Redesigning a nanobody against archaeal Rpo11

The starting design is a nanobody that sits with all three CDR loops against subunit Rpo11 of an archaeal DNA-directed RNA polymerase. The structures are models, and every statement about binding is a prediction drawn from them rather than a measurement. Residues are numbered sequentially along each chain, not by an antibody scheme.

Target: MKVKVVENKTNELKVELDDSTICEALRKELWEDKALVQASYSRKHPIENPILLIQTEGKSAKKALQDAVARLEKKNDEFAKALKAAVK

Starting design: QVQLVESGGGLVQAGGSLRLSCAASGSISGALRSGWYRQAPGKQRELVAAITSLGNTLYADSVKGRFTISRDNAKNTVYLQMNSLKPGDTAVYYCNLVYYINGDYEDYWGQGTQVTVSS

Predicted structure:
Amino acid sequence: MKVKVVENKTNELKVELDDSTICEALRKELWEDKALVQASYSRKHPIENPILLIQTEGKSAKKALQDAVARLEKKNDEFAKALKAAVK
Amino acid sequence: QVQLVESGGGLVQAGGSLRLSCAASGSISGALRSGWYRQAPGKQRELVAAITSLGNTLYADSVKGRFTISRDNAKNTVYLQMNSLKPGDTAVYYCNLVYYINGDYEDYWGQGTQVTVSS
Repeated sequence: MKVKVVENKTNELKVELDDSTICEALRKELWEDKALVQASYSRKHPIENPILLIQTEGKSAKKALQDAVARLEKKNDEFAKALKAAVK
Repeated sequence: QVQLVESGGGLVQAGGSLRLSCAASGSISGALRSGWYRQAPGKQRELVAAITSLGNTLYADSVKGRFTISRDNAKNTVYLQMNSLKPGDTAVYYCNLVYYINGDYEDYWGQGTQVTVSS
């Protein structure tokens, strides 16, 4: 998976991702952060990679993205544990 | 400190409409984000819709195209227009405001309003 930084300002981050599923998961997770003012993605053309736009207030956009990734990692770990217990 | 009071809930037939209002005791123009959450019996509270200080919106997939969130800063009120209601929309709906003041995030919640959609 490739991540390309398109814009890197303290409260505005744009990243290009080559996986639409990860992009949508990050967008949804970002909205859980109180600092979030915008999380959306778009494509210049239908077949191009999505560009995720993140805008924040207070916490930096980079920190908000890092925190969203950390929460997704935790959710994945919790799911793996629950699946192991359920399937035995 | 901001107090939030939701109104506009009730019983409605499937296919009907309701407009929820969230009246704030203070200015909402400074809020980073205004949102509506819902909780059905036995389920976790979920984000239904949000609108940010920049006017950006988010909708849960289950309500996209049917619900519209809006703000009226002059009235310090946040609205949720709910159209084409389905029995699956039955829940307690909660208003939430988030502020960033003096380096801290402060969020406020209403008491909730019941929405019941009959088939």

The binder's CDR2 lies across target Trp31, on a helix, and Val37 and Gln38, on a strand. CDR1 reaches target Trp31, Asp33 and Glu57, while CDR3 covers the target loops carrying Lys34 and Ala35 and running from Glu57 to Lys59. Framework Asp61 forms a salt bridge with target Lys28. Each trial alters the working design, the best so far, and is compared with it.

Trial 1 is Y100T, in CDR3, where the tyrosine packs against target Glu57 and Gly58. The replacement is expected to reduce affinity sharply, and it is dropped. The model finds no reliable placement for the binder. A short threonine probably cannot reach across the loop surface that the ring covers.

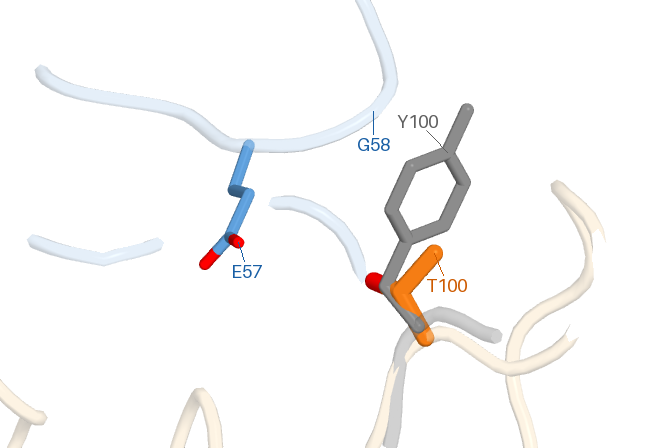
Y100T beside target Glu57 and Gly58, with the old side chain gray, the new one orange and target residues blue. Each close-up shows one of several predicted models, with close polar atoms joined by dashes; the text goes by what most predictions agree on, which may be fewer bonds.

Trial 2 is Y100R+D104E+Y105H, all in CDR3. Tyr100 covers target Glu57 and Gly58, and Asp104 has no lasting contact. Tyr105 rests on target Lys34 and Ala35 and hydrogen-bonds to the backbone of Glu57 and Lys59. Computed binding goes down, so the starting design stays. Arg100 touches only Gly58, and Glu104 remains free. His105 adds packing on Gly58 but loses the bond to Lys59. A looser hold on this loop may be responsible, though no replacement can be singled out.

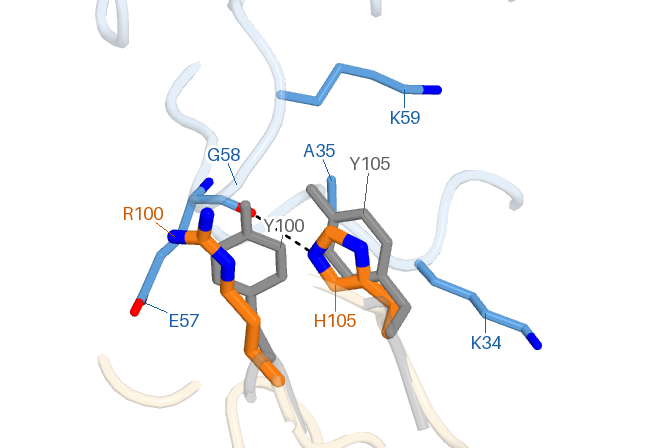
Y105H and Y100R with target Lys34, Ala35, Glu57, Gly58 and Lys59.

Trial 3 is R33H+T52V. Arg33, in CDR1, lies against target Trp31 and hydrogen-bonds to the backbone of Trp31 and Asp33. Thr52, in CDR2, touches target Trp31 and Val37 and bonds to the Val37 backbone. The pair comes out far behind in the prediction and is discarded. No convincing complex forms. Histidine lacks arginine's reach and valine lacks threonine's hydroxyl, so either could contribute.

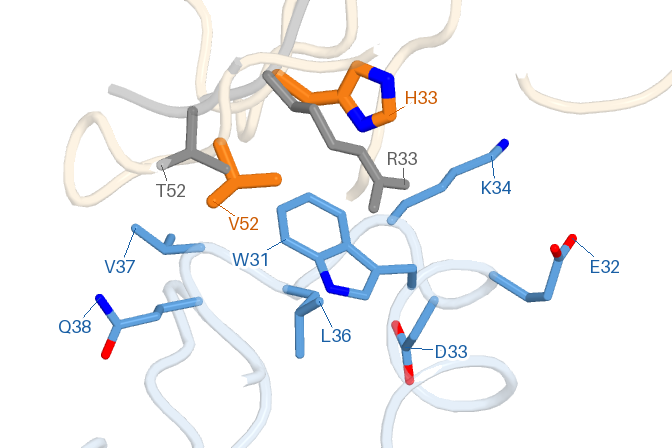
R33H and T52V laid onto the working design's pose, near target Trp31, Asp33 and Val37.

Trial 4 is L54N, replacing a CDR2 leucine that leans on target Val37. Computed binding is essentially unchanged, and leucine stays. Asn54 only grazes target Val37 and Gln55, which suggests that the leucine's contact contributes little here.

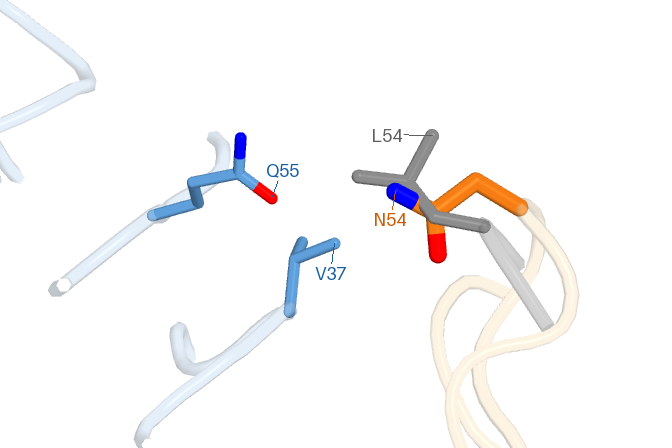
L54N with target Val37 and Gln55.

Trial 5 is T52V+N56I+L58N, all in CDR2. Thr52 contacts target Trp31 and Val37, Asn56 packs and hydrogen-bonds with target Gln38, and Leu58 rests on Trp31. The variant comes out level in the prediction and is not adopted. Val52 and Ile56 keep their packing without the hydrogen bonds, while Asn58 stays on Trp31 and bonds to target Arg27. Binder Leu47 joins in at Trp31, and Leu54 leaves Val37. Gains may offset losses. Since valine is tolerated here, R33H becomes the likelier cause in trial 3.

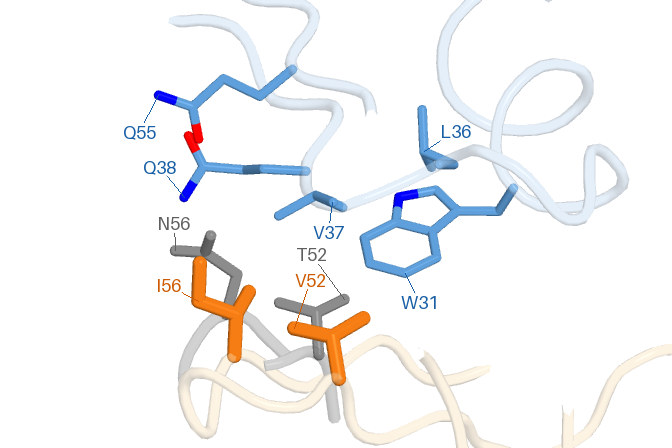
T52V and N56I near target Trp31, Val37 and Gln38.

Trial 6 is L58M, again changing the CDR2 leucine on target Trp31. It is predicted to improve binding and becomes the working design. Met58 contacts the same tryptophan, and at target Lys34 binder Arg33 gains packing as Val98 loses it. The contacts do not clearly explain the gain, but a flexible, sulfur-containing side chain may fit the indole ring more closely.

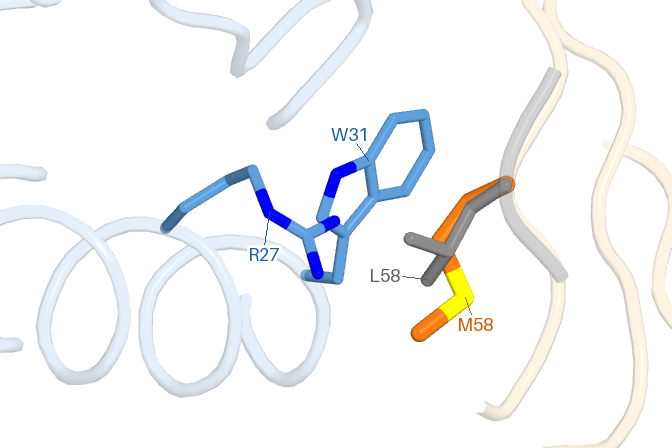
L58M with target Arg27 and Trp31.

Trial 7 is L32F+T52G. Leu32, in CDR1, now touches target Ala35, Val37 and Glu57, and Thr52 retains its packing and its bond to the Val37 backbone. The pair is expected to leave affinity about the same and is set aside. Phe32 extends to target Lys34, Gly52 has no stable contact, and binder Tyr105 gains packing on Glu57. The added packing may compensate for the missing threonine.

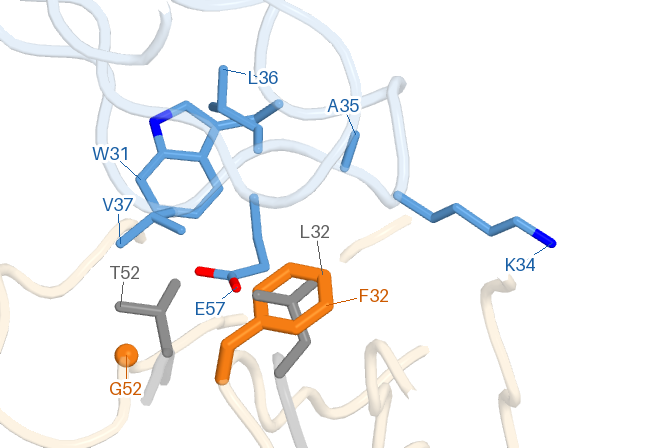
L32F and T52G near target Trp31, Lys34, Ala35, Val37 and Glu57.

Trial 8 is N56G. In the working design this CDR2 asparagine lies against target Gln38 and hydrogen-bonds to it and to the Val37 backbone. The replacement is expected to hurt, so asparagine remains. Gly56 merely brushes target Trp31 and Gln38, although binder Leu54 picks up target Gln55. With these neighbours, the lost side chain apparently goes uncompensated.

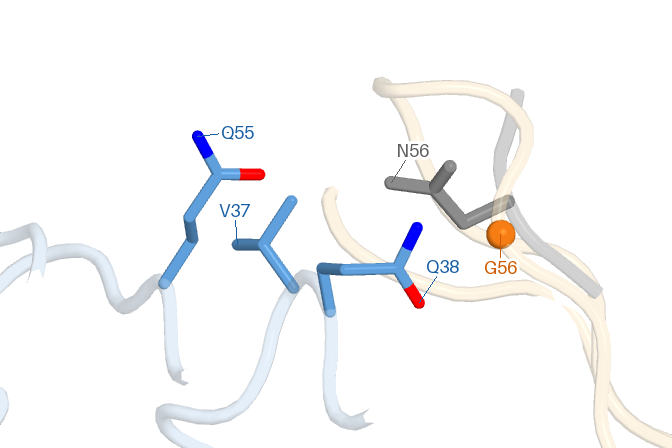
N56G with target Val37, Gln38 and Gln55.

Trial 9 is Y105F, at the CDR3 tyrosine that covers target Lys34 and Ala35 and bonds to the backbone of Glu57 and Lys59. Computed binding goes down steeply, and the replacement is dropped. Phe105 keeps the packing and adds Gly58, but the hydrogen bonds are gone. The inference is that a ring here fits better when a polar group ties it to the loop.

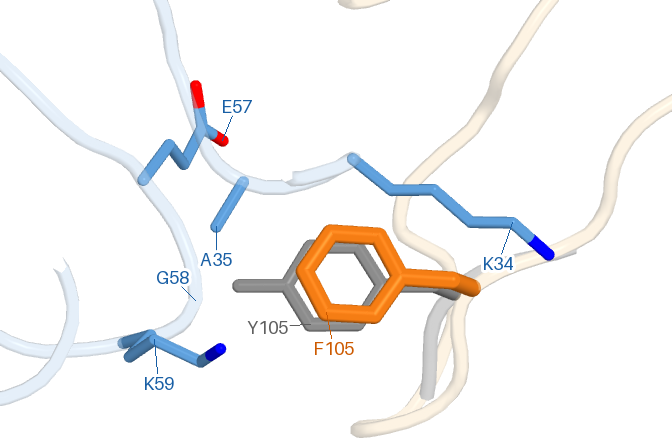
Y105F with target Lys34, Ala35, Glu57, Gly58 and Lys59.

Trial 10 is L32I+Y105L. Leu32 contacts target Ala35, Val37 and Glu57, while Tyr105 holds the packing and backbone bonds just described. The pair is expected to enhance affinity and joins Met58 in the working design. Ile32 packs only on Glu57, and Leu105 on Lys34, Ala35 and Gly58. Binder Arg33 gains a bond to the backbone of target Leu36, and Val98 returns to Lys34. Leu105 has the same partners as Phe105, so the contact list alone cannot explain the difference. Tyrosine's hydroxyl is evidently dispensable in this combination, perhaps because the new shapes let the loops settle closer.

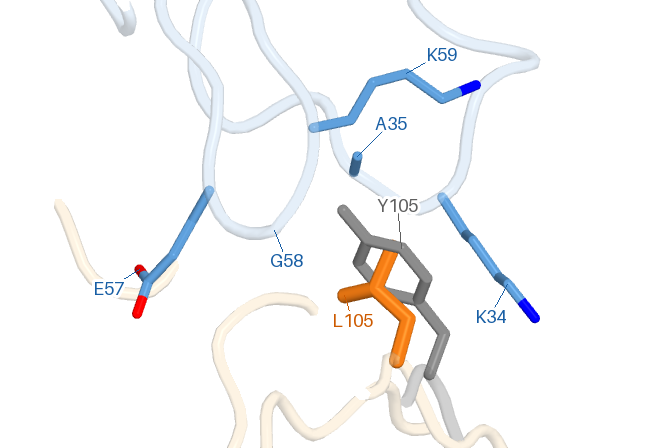
Y105L with target Lys34, Ala35, Glu57, Gly58 and Lys59.

Trial 11 is R33N+Y100F. Arg33 packs on target Trp31 and Lys34 and bonds to the backbone of Trp31, Asp33 and Leu36. Tyr100 lies on target Glu57 and Gly58. The pair is predicted to impair binding severely and is discarded. The binder no longer docks with any certainty. Asparagine is probably too short to reproduce arginine's bonds, but the loss of the tyrosine hydroxyl may also matter.

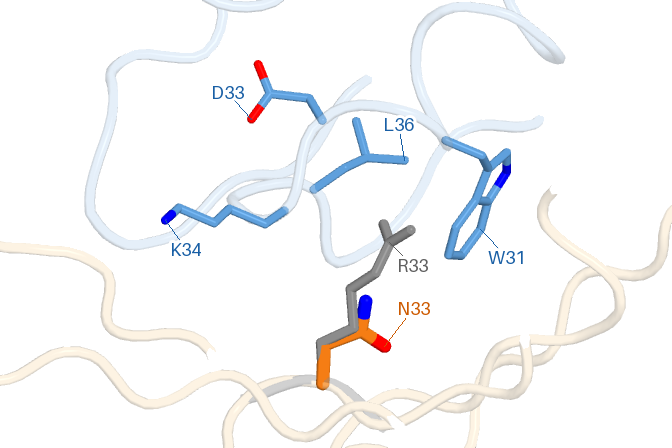
R33N laid onto the working design's pose, with target Trp31, Asp33, Lys34 and Leu36.

Trial 12 is T52I+Y100W, changing the threonine on target Trp31 and Val37 and the tyrosine on target Glu57 and Gly58. The variant falls far behind in the prediction and is not kept. Its position on the target is unresolved. Both new side chains are larger, so crowding at either site is plausible.

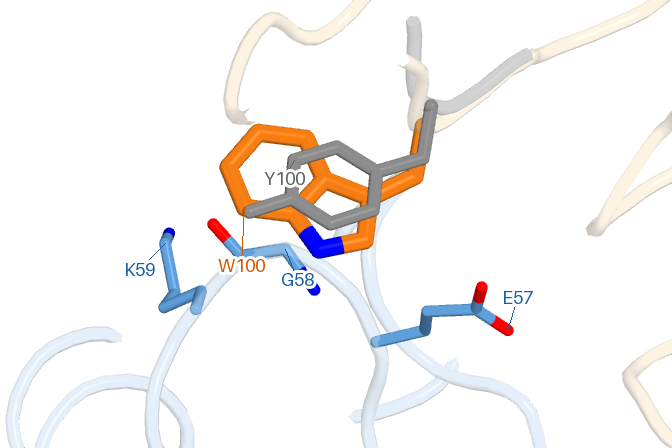
Y100W laid onto the working design's pose, with target Glu57, Gly58 and Lys59.

Trial 13 is L54I+N56G+T57Y, in CDR2. Leu54 touches target Val37, Asn56 bonds to target Gln38 and the Val37 backbone, and Thr57 just skims target Trp31. Computed binding goes up, and all three enter the working design. Ile54 packs on target Val37 and Gln55, Gly56 lightly touches Trp31, Val37 and Gln38, and Tyr57 still only skims Trp31. N56G alone was unfavorable in an earlier background, so either its companions outweigh it or glycine's flexibility suits the altered loop. The trial cannot distinguish these readings.

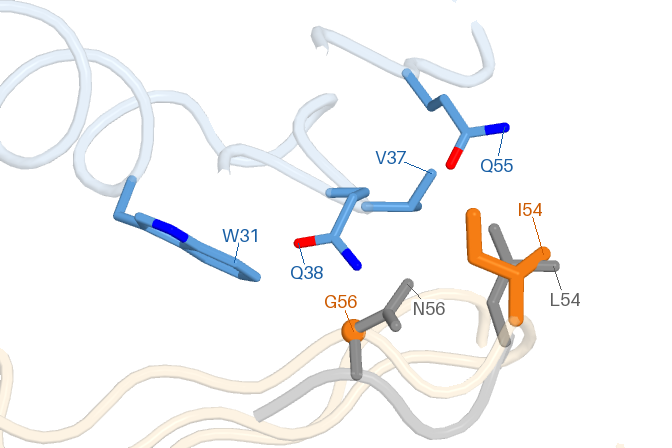
N56G and L54I with target Trp31, Val37, Gln38 and Gln55.

Trial 14 is I32H+Y57H+L105P. Ile32 now rests on target Val37 and Glu57, Tyr57 grazes Trp31, and Leu105 covers Lys34, Ala35 and Gly58. The set is expected to hurt greatly and is dropped. No dependable binding arrangement emerges. Proline may distort CDR3, and the more polar His32 may suit Val37 poorly, but the effects are not separable.

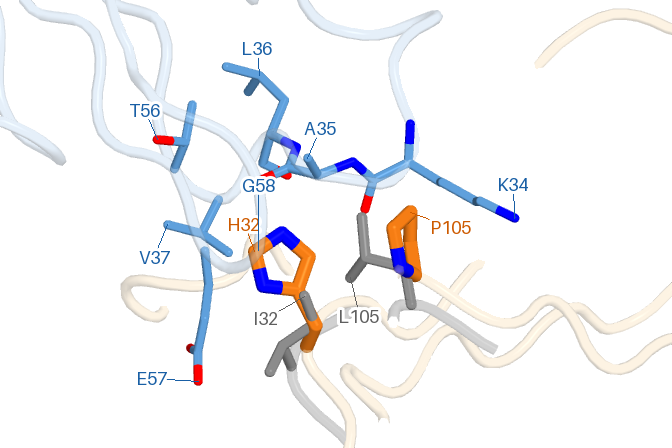
L105P and I32H laid onto the working design's pose, near target Lys34, Ala35, Val37, Glu57 and Gly58.

Trial 15 is Y57F+V98I+D107N. Tyr57 has its faint contact with target Trp31. In CDR3, Val98 and Asp107 both pack on target Lys34, and Asp107 also forms a salt bridge with it. The set is expected to reduce affinity greatly, so the working design stands. Phe57 and Ile98 keep their predecessors' contacts, but Asn107 scarcely reaches Lys34, and binder Leu105 slips off target Gly58. Losing the charge pair is the likeliest cause, although D107N is not tested alone.

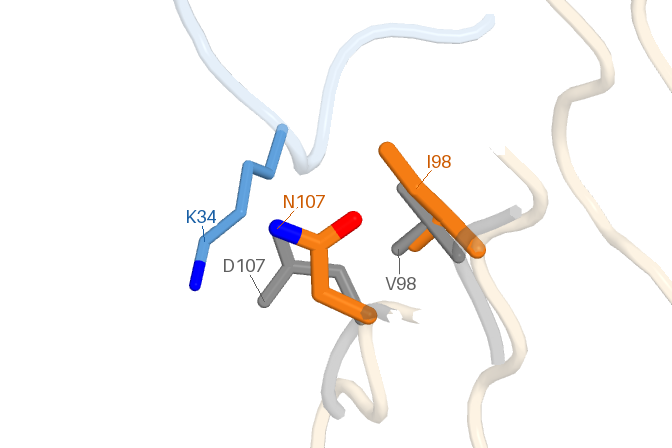
V98I and D107N with target Lys34.

Trial 16 is Y100W+L105D. Tyr100 sits on target Glu57 and Gly58, and Leu105 on target Lys34, Ala35 and Gly58. The pair is predicted to impair binding heavily and is discarded. The model cannot settle on a complex. Aspartate would put a negative charge on a packing surface near Glu57, and tryptophan may again be too bulky.

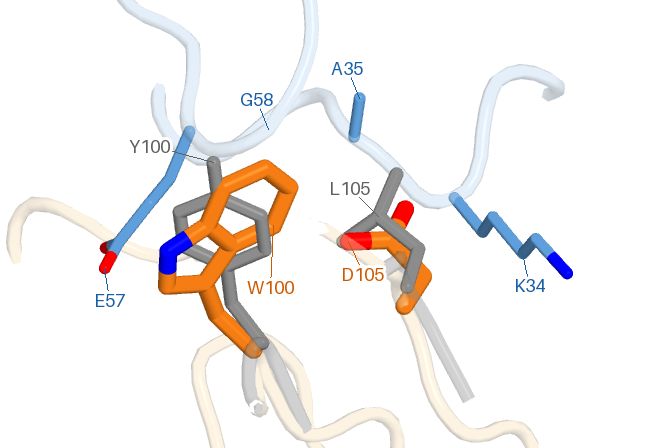
L105D and Y100W laid onto the working design's pose, with target Lys34, Ala35, Glu57 and Gly58.

The best design overall is the one from trial 13, carrying L32I+L54I+N56G+T57Y+L58M+Y105L. It comes out far ahead of the start in the prediction, and its interface is modelled with confidence.

Final design: QVQLVESGGGLVQAGGSLRLSCAASGSISGAIRSGWYRQAPGKQRELVAAITSIGGYMYADSVKGRFTISRDNAKNTVYLQMNSLKPGDTAVYYCNLVYYINGDLEDYWGQGTQVTVSS

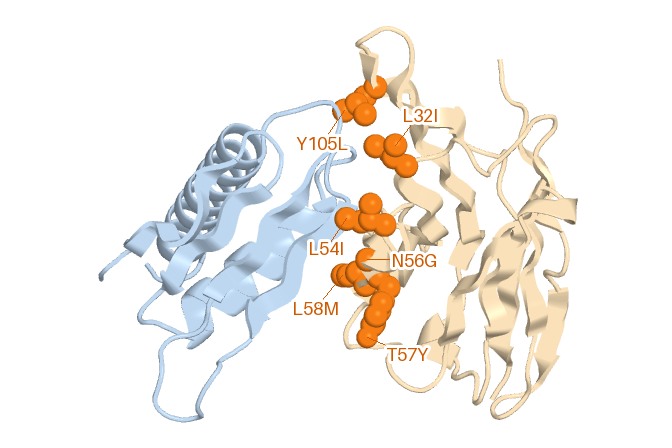
The final complex, with the target pale blue, the binder pale orange and side chains that differ from the start as orange spheres.

The predictions favor a binder that surrounds target Trp31 with largely nonpolar packing from Leu47, Ala50, Thr52 and Met58, the methionine being the only gain traced to a single replacement. They also favor a long hydrogen-bond donor, Arg33, against the backbone of target Trp31, Asp33 and Leu36, and an acidic Asp107 on target Lys34, with Val98 alongside. Binder Asp61 pairs with target Lys28 despite the nearby like charge of Glu24, but is never varied.

At the target's Glu57 and Gly58 loop, the predictions prefer Tyr100, since every variant that replaces it falls behind. Nearby, they favor aliphatic Ile32 and Leu105 as a pair. Binder positions 52, 54 and 56, facing the target strands, appear more adaptable, depending on their neighbours. The clearest things to avoid are threonine at 100 and an isolated change from tyrosine to phenylalanine at 105. On evidence from combined replacements, the predictions also disfavor shortening Arg33, neutralizing Asp107, tryptophan at 100, and proline or aspartate at 105.